# Side-chain replacements in a minibinder against a Rhabditida carbonic anhydrase

This site on a carbonic anhydrase from Rhabditida posed a problem of mixed chemistry. Its strands and loops placed hydrophobic side chains among acidic and basic ones, so a binder had to cover nonpolar surface while accommodating charges of both signs.

Target sequence: MTAHWSYDDSDEHGPQNWPGDAHGSFQSPVDICKESVKTVPREDPLKFVNYNRPIHGDLINNGHSIQFIPDKCIDTPEIYGGKLDQSYKLVQYHLHWAVDGAGSEHTVDGEGYVAELHLVHQGIEDPERLAVLAVFLDVNHNYKPLRQEFETLSHVIEPNTKRTIQNIVLEDKLPKDLSYVRYEGSLTTPPCSENVTWTVFTEPISITEEQLAALRTVKDASGTVLQKNCRPCQSLNGRQLFHVC

Starting minibinder, 69 residues: MKKMSEEEYLERYKELQKEMKKLSVEKQYDIVFAFYKLAYKLKRNPKNEGAQALLAEFFEDFEEELKKQ

Modelled complex:
């Protein structure tokens, strides 16, 4: 019974008409304007638990994105530190892209990357809170951190399909430079709940042109090629962004 | 104690944002995230007495910090 919504700006269900908290004051994604970001030292680094251990799960075309959902296990990856208010456990990760060049949700000085990876974590003490790590994707880096997902992608081109995927190591999906931009915002899809602490890493990770081309063949819930799944950038409404380095 | 409505604490926070620019960037960072943590709790339950008390303390601590400048 989920209400229909789309990324099509001309659709009556497009981003301007999304339900939930979509018209709130603290929405995501946002443009990161370097002149207005304040730099703070990284004195409380993010800590990663079980990011170096293999996990297994399903790669899913959910009709809006390509999503990984880990199998339940006792060694679920976690994050803490980085001035996060609690420990957070991984619940899923997914991708944003577009067929037309820039496909990231967050932008830097108005410029997007070709895609964006979101590692979504849920609060252990307060499960209504989320902490999301955002990682930009760029073409032509040598390292291929999403190889297994892209080798499986042909099995999940159609909406509402899934395929088991094994031996995912989250540590490989992080940039080597862990500097980030921190702010409070929202989910970037309905219900757009304003319960997300965002950590946007400033260094991208890589995909190949072939992988990006394959991603651009994925179909949405209507059964046609997904044109984009990037929400437009939202107003900061007075929010201060911090670059933690 | 006197509970603040959402409109009241958001309005007070707008004024705080102007005043906090006098503080170090590290203090501004801590203040911003402390506020949003409280604002989320109060959006879920505006009458939460613990969160309201922390909100009052938050604004009092801010005023004390400004006096040190």
């Amino acid at each position: 019974m989920t209400a229909h919504w789309s990324y099509d700006d001309s659709d009556e269900h497009g981003p301007q008409n999304w339900p939930g908290d979509a018209h709130g004051s603290f929405q995501s994604p946002v443009d990161i304007c370097k002149e207005s970001v304040k730099t703070v030292p990284r004195e409380d680094p993010l800590k990663f638990v079980n990011y170096n251990r293999p996990i297994h799960g399903d790669l899913i075309n959910n009709g809006h994105s390509i999503q990984f959902i880990p199998d339940k296990c006792i060694d679920t990856p976690e994050i803490y530190g980085g001035k996060l208010d609690q420990s957070y456990k991984l619940v899923q990760y997914h991708l944003h892209w577009a067929v037309d060049g820039a496909g990231s949700e967050h932008t830097v000085d108005g410029e997007g990357y070709v895609a964006e990876l979101h590692l979504v974590h849920q609060g252990i003490e307060d499960p209504e809170r989320l902490a999301v790590l955002a990682v930009f994707l760029d073409v032509n880096h040598n390292y291929k951190p999403l190889r297994q997902e892209f080798e499986t992608l042909s099995h999940v081109i159609e909406p509402n399909t899934k395929r088991t995927i094994q031996n995912i190591v989250l540590e490989d999906k992080l940039p080597k430079d862990l500097s980030y931009v921190r702010y409070e915002g929202s989910l970037t899809t309905p219900p757009c709940s304003e319960n997300v602490t965002w950590t946007v890493f400033t260094e991208p990770i890589s995909i190949t042109e072939e992988q990006l081309a394959a991603l651009r063949t994925v179909k949405d819930a209507s059964g046609t090629v997904l044109q984009k799944n990037c929400r437009p950038c939202q107003s900061l409404n007075g929010r201060q962004l911090f670059h933690v380095c | 104690m006197k509970k603040m409505s959402e409109e009241e604490y958001l309005e007070r926070y707008k004024e705080l944002q102007k005043e906090m620019k006098k503080l170090s960037v590290e203090k501004q960072y801590d203040i911003v995230f402390a506020f949003y943590k409280l604002a989320y709790k109060l959006k879920r339950n505006p009458k939460n007495e613990g969160a309201q008390a922390l909100l009052a303390e938050f604004f009092e601590d801010f005023e004390e910090e400004l006096k040190k400048q």

All structures and binding outcomes here were computed by a prediction model, and none was measured. The binder met the target mainly through its second helix, which held every replaced position. Each candidate was made from the best design so far and compared with it.

## Q28E and K43L

Together, Q28E and K43L were predicted to impair binding and were not kept. Binder Q28 had hydrogen-bonded to target K38 and rested against target F242, while binder K43 had formed a salt bridge with target E194. The candidate could not be placed reliably on the target, and neither replacement could be blamed alone.

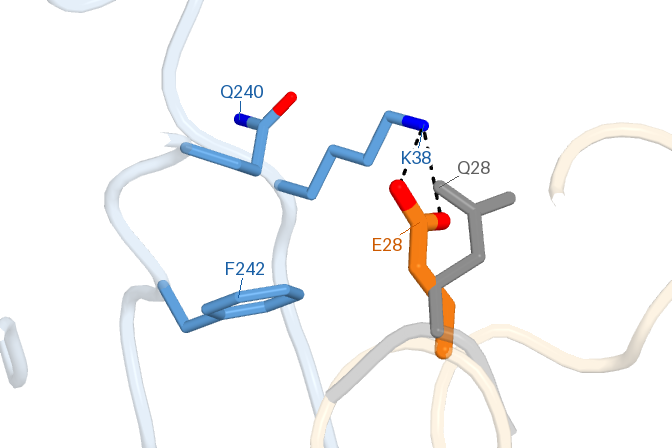
Q28E beside target K38, Q240 and F242, with the old side chain in gray, the new one in orange and target residues in blue. These views use one predicted model apiece and draw its polar contacts as dashes; the text counts only contacts that most of the models share.

## V25P and R44K

The pair V25P and R44K was predicted to be neutral, so the starting design stayed. Binder V25 had lain against target K38, V40 and F242, whereas proline only grazed that area. Lysine at binder position 44 preserved the salt bridge to target E128. Binder Q28 traded its hydrogen bond to target K38 for a packing contact.

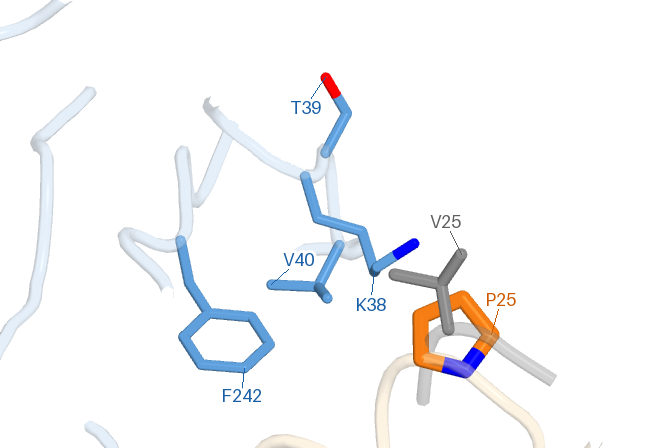
V25P with target K38, T39, V40 and F242.

## V25N

V25N was predicted to be beneficial and was carried forward. Asparagine gave up valine's contacts with target V40 and F242, but stayed against target K38 and added a hydrogen bond to the backbone of target T39. Satisfying a backbone group on this strand probably outweighed the lost nonpolar contact.

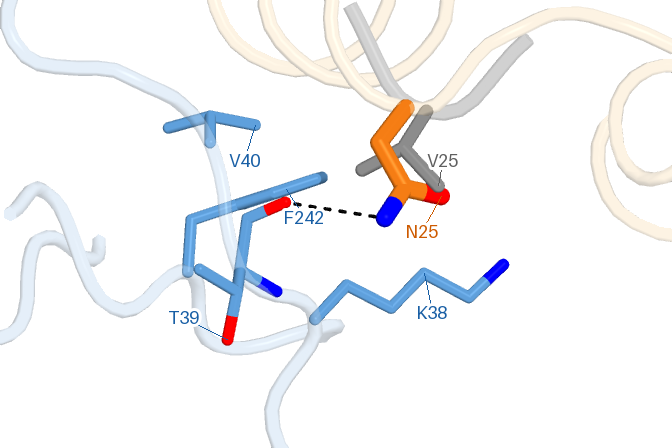
V25N with target K38, T39, V40 and F242.

## Q28M and Y40L

The candidate carrying Q28M and Y40L was predicted to bind far worse and was dropped. Binder Q28 had hydrogen-bonded to target K38, and binder Y40 to the backbone of target E128. Neither new side chain could donate such a bond, but no dependable complex emerged, and the two effects could not be separated.

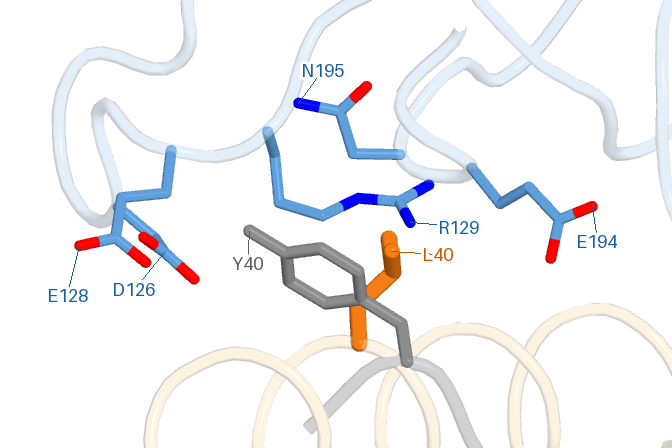
Y40L, laid onto the earlier design's pose, near target E128, R129, E194 and N195.

## N25E

N25E was predicted to be strongly deleterious, and asparagine stayed. Glutamate still touched target K38 but formed no salt bridge with it. The hydrogen bond to the target T39 backbone disappeared, as did the one between binder Q28 and target K38. A nearby opposite charge apparently could not compensate.

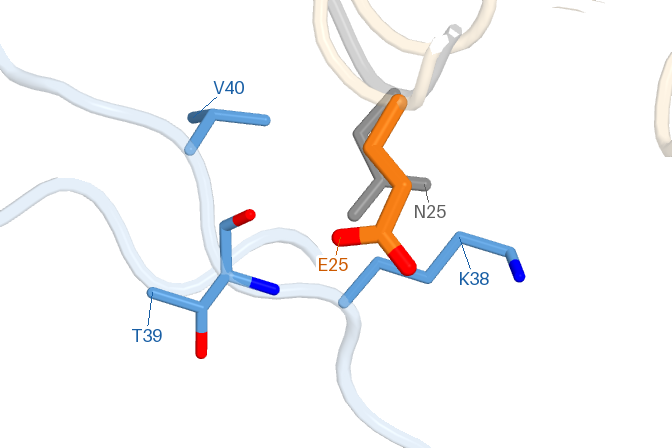
N25E with target K38, T39 and V40.

## Q28L

On its own, Q28L was predicted to impair binding severely and was discarded. Glutamine had both hydrogen-bonded to target K38 and leaned on target F242; with leucine, the binder's placement became uncertain. This suggested that the position suited a polar amide, although the hydrogen bond was probably not the whole reason, since the neutral V25P and R44K candidate had also lost it.

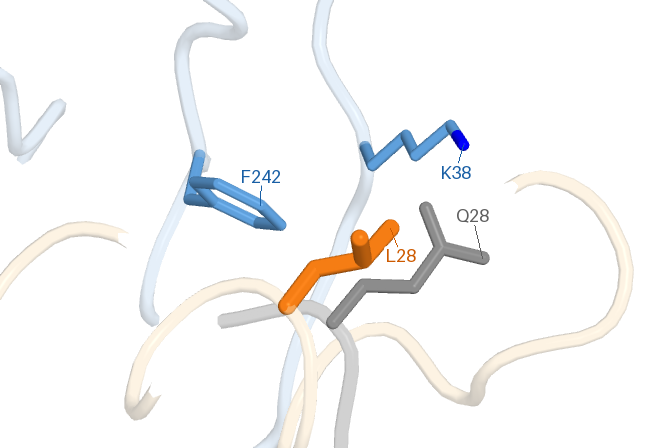
Q28L, laid onto the earlier design's pose, near target K38 and F242.

## F33E

F33E was predicted to be neutral and was not adopted. Binder F33 had rested on target E184. Glutamate brought a like charge close to that residue, and binder Y29 lost its hydrogen bond to target R182. The contacts did not explain why these changes were tolerated.

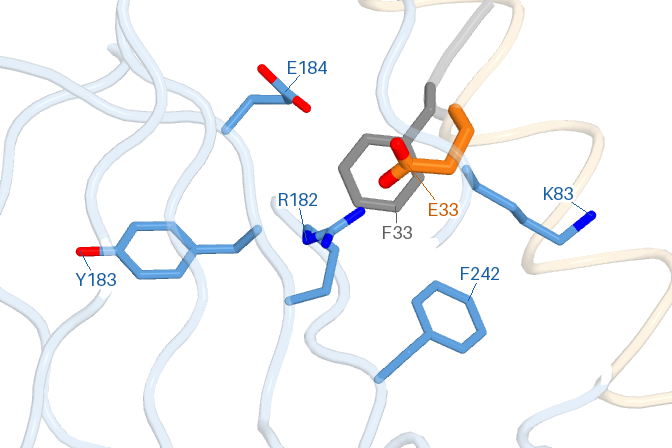
F33E with target K83, R182, Y183, E184 and F242.

## N25L

With N25L, the binder was predicted to bind much worse, so the replacement was rejected. Leucine kept contact with target K38 but could not hydrogen-bond to the target T39 backbone. Binder E26 also lost contact with target P41, and binder Y40 with target R129. Hydrophobic bulk seemed a poor substitute for the amide.

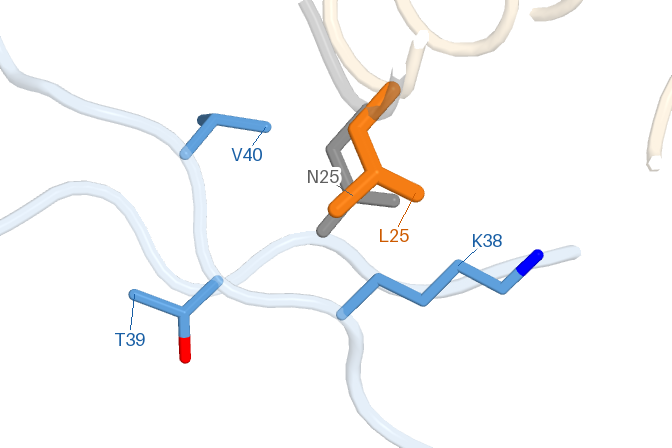
N25L with target K38, T39 and V40.

## Y40F

Y40F was predicted to improve binding and joined V25N in the best design so far. Tyrosine had hydrogen-bonded to the target E128 backbone and touched target R129, E194 and N195. Phenylalanine lay against target F26, E184 and E194. Removing the hydroxyl may have freed the ring to settle beside the target's aromatic F26, a gain apparently worth more than the hydrogen bond.

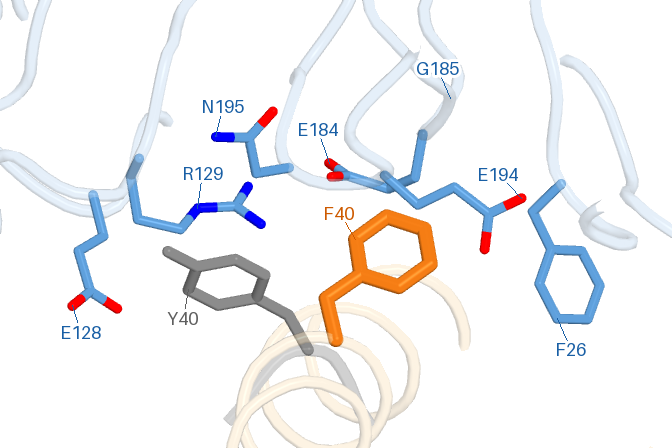
Y40F with target F26, E128, R129, E184, E194 and N195.

## Y29E

Y29E was predicted to be deleterious, and tyrosine was retained. It had spanned target V40, K83, R182, F242 and V244, with a hydrogen bond to R182. Glutamate kept the contacts with target V40 and F242 and gained a salt bridge to target K83, while binder F40 shifted away from target F26 and E184. The ion pair probably could not replace the ring's broad coverage.

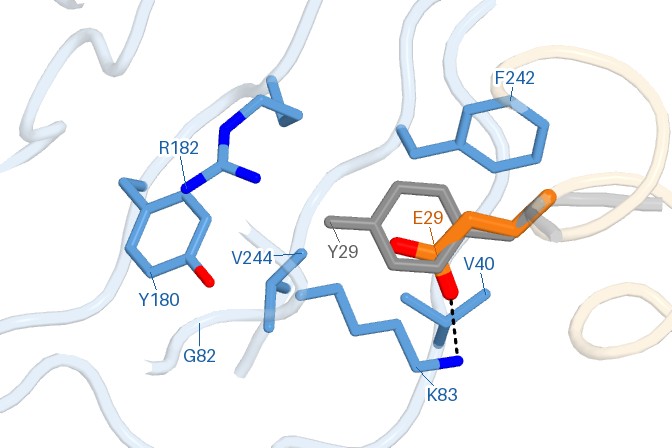
Y29E with target V40, K83, R182, F242 and V244.

## N25S

The N25S candidate was predicted to bind worse and was set aside. Serine only brushed the target and made no hydrogen bond to its T39 backbone, plausibly because it was too short. Binder Q28 also lost its hydrogen bond to target K38, and binder F40 its contact with target F26. Polarity alone seemed insufficient here.

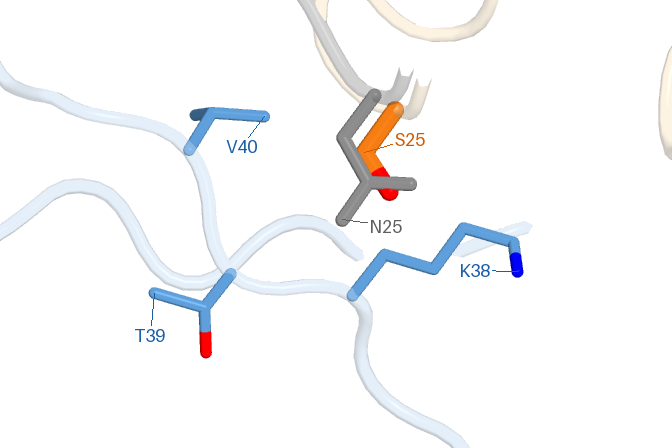
N25S with target K38, T39 and V40.

## K43Y

K43Y was predicted to impair binding greatly and was not kept. Lysine had formed a salt bridge with E194 in a target loop, whereas tyrosine lay against target D21. Exchanging a complementary charge for an uncharged ring among acidic residues was the likely cost.

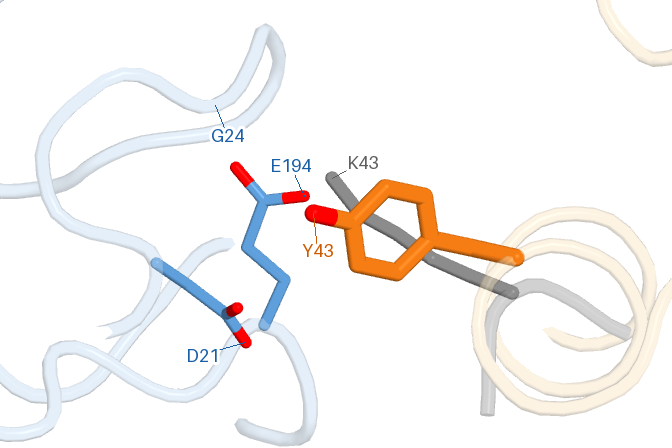
K43Y with target D21, G24 and E194.

## F33W and F40K

Combining F33W with F40K was predicted to be highly deleterious, and both were dropped. Binder F33 had by then contacted target R182, Y183, E184 and F242. Tryptophan lay across target K83, L84, D85 and E184 and hydrogen-bonded to the K83 backbone. Binder K40 bonded to the backbones of target G185 and E194, but left target F26 and approached the positive target R129. Binder L10 also lost target F26, and binder Y36 lost target R239. Repulsion and lost packing may have outweighed the new hydrogen bonds, though neither replacement was tested alone.

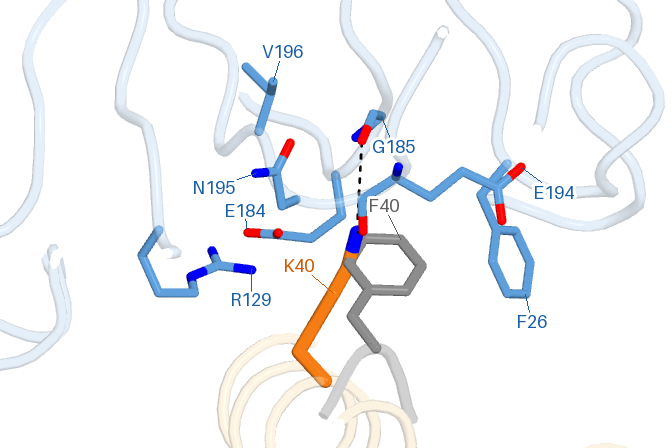
F40K with target F26, R129, E184, G185 and E194.

## F33L and K37R

Together, F33L and K37R were predicted to improve binding greatly, and both were carried forward. Leucine kept phenylalanine's contacts with target R182 and E184, lost target Y183 and F242, and added target K83. Binder K37 had only rested against target D85. Arginine held that contact and added a salt bridge to target E184 and a hydrogen bond to the target K83 backbone, despite the nearby positive charges of target R129 and R182. Its guanidinium group could engage several acceptors at once, and the smaller leucine may have made room, but the gain belonged to the pair.

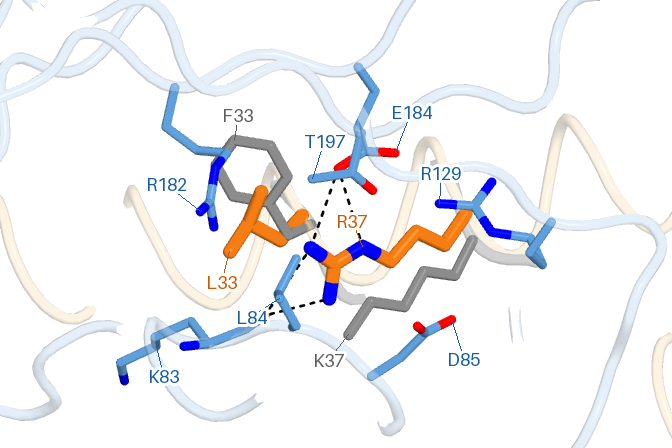
K37R and F33L with target K83, D85, R129, R182 and E184.

## R37N

R37N was predicted to impair binding, so arginine stayed. Asparagine hydrogen-bonded to target R129 but lost the salt bridge to target E184 and the bond to the target K83 backbone. Binder L33 also lost contact with target E184, and binder Y29 its hydrogen bond to target R182. This supported a role for arginine's length and charge, without establishing what F33L had contributed.

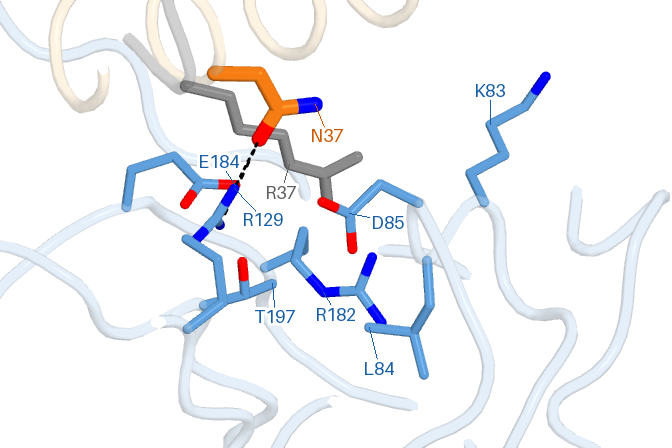
R37N with target K83, D85, R129, R182 and E184.

## V25N, F33L, K37R and Y40F combined

The best design overall carried these four replacements. It was predicted to bind far better than the starting design, and its interface was modelled with confidence.

Final sequence: MKKMSEEEYLERYKELQKEMKKLSNEKQYDIVLAFYRLAFKLKRNPKNEGAQALLAEFFEDFEEELKKQ

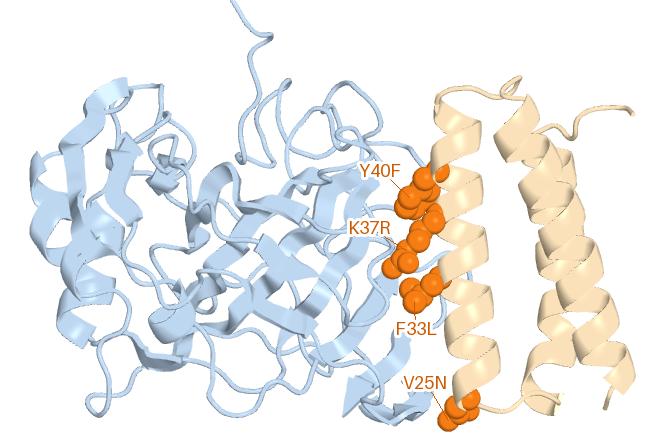
The whole final complex, with the target in pale blue, the binder in pale orange and side chains that differ from the start as orange spheres.

## What this target wanted from a binder

Along the target strands bearing K38 and F242, the predictions favored amides at binder positions 25 and 28 and a broad tyrosine ring at 29. Further along the helix, they favored leucine at 33 paired with arginine at 37, which reached target E184. They also favored phenylalanine at 40 against target F26 and lysine at 43 opposite target E194. Binder L10, Q17, E26, D30, V32 and Y36 made contacts too, but were never varied.

The predictions argued against glutamate, leucine or serine at binder position 25, leucine at 28, glutamate at 29, asparagine at 37 and tyrosine at 43. More broadly, they disfavored adding a salt bridge or hydrogen bond at the expense of aromatic packing.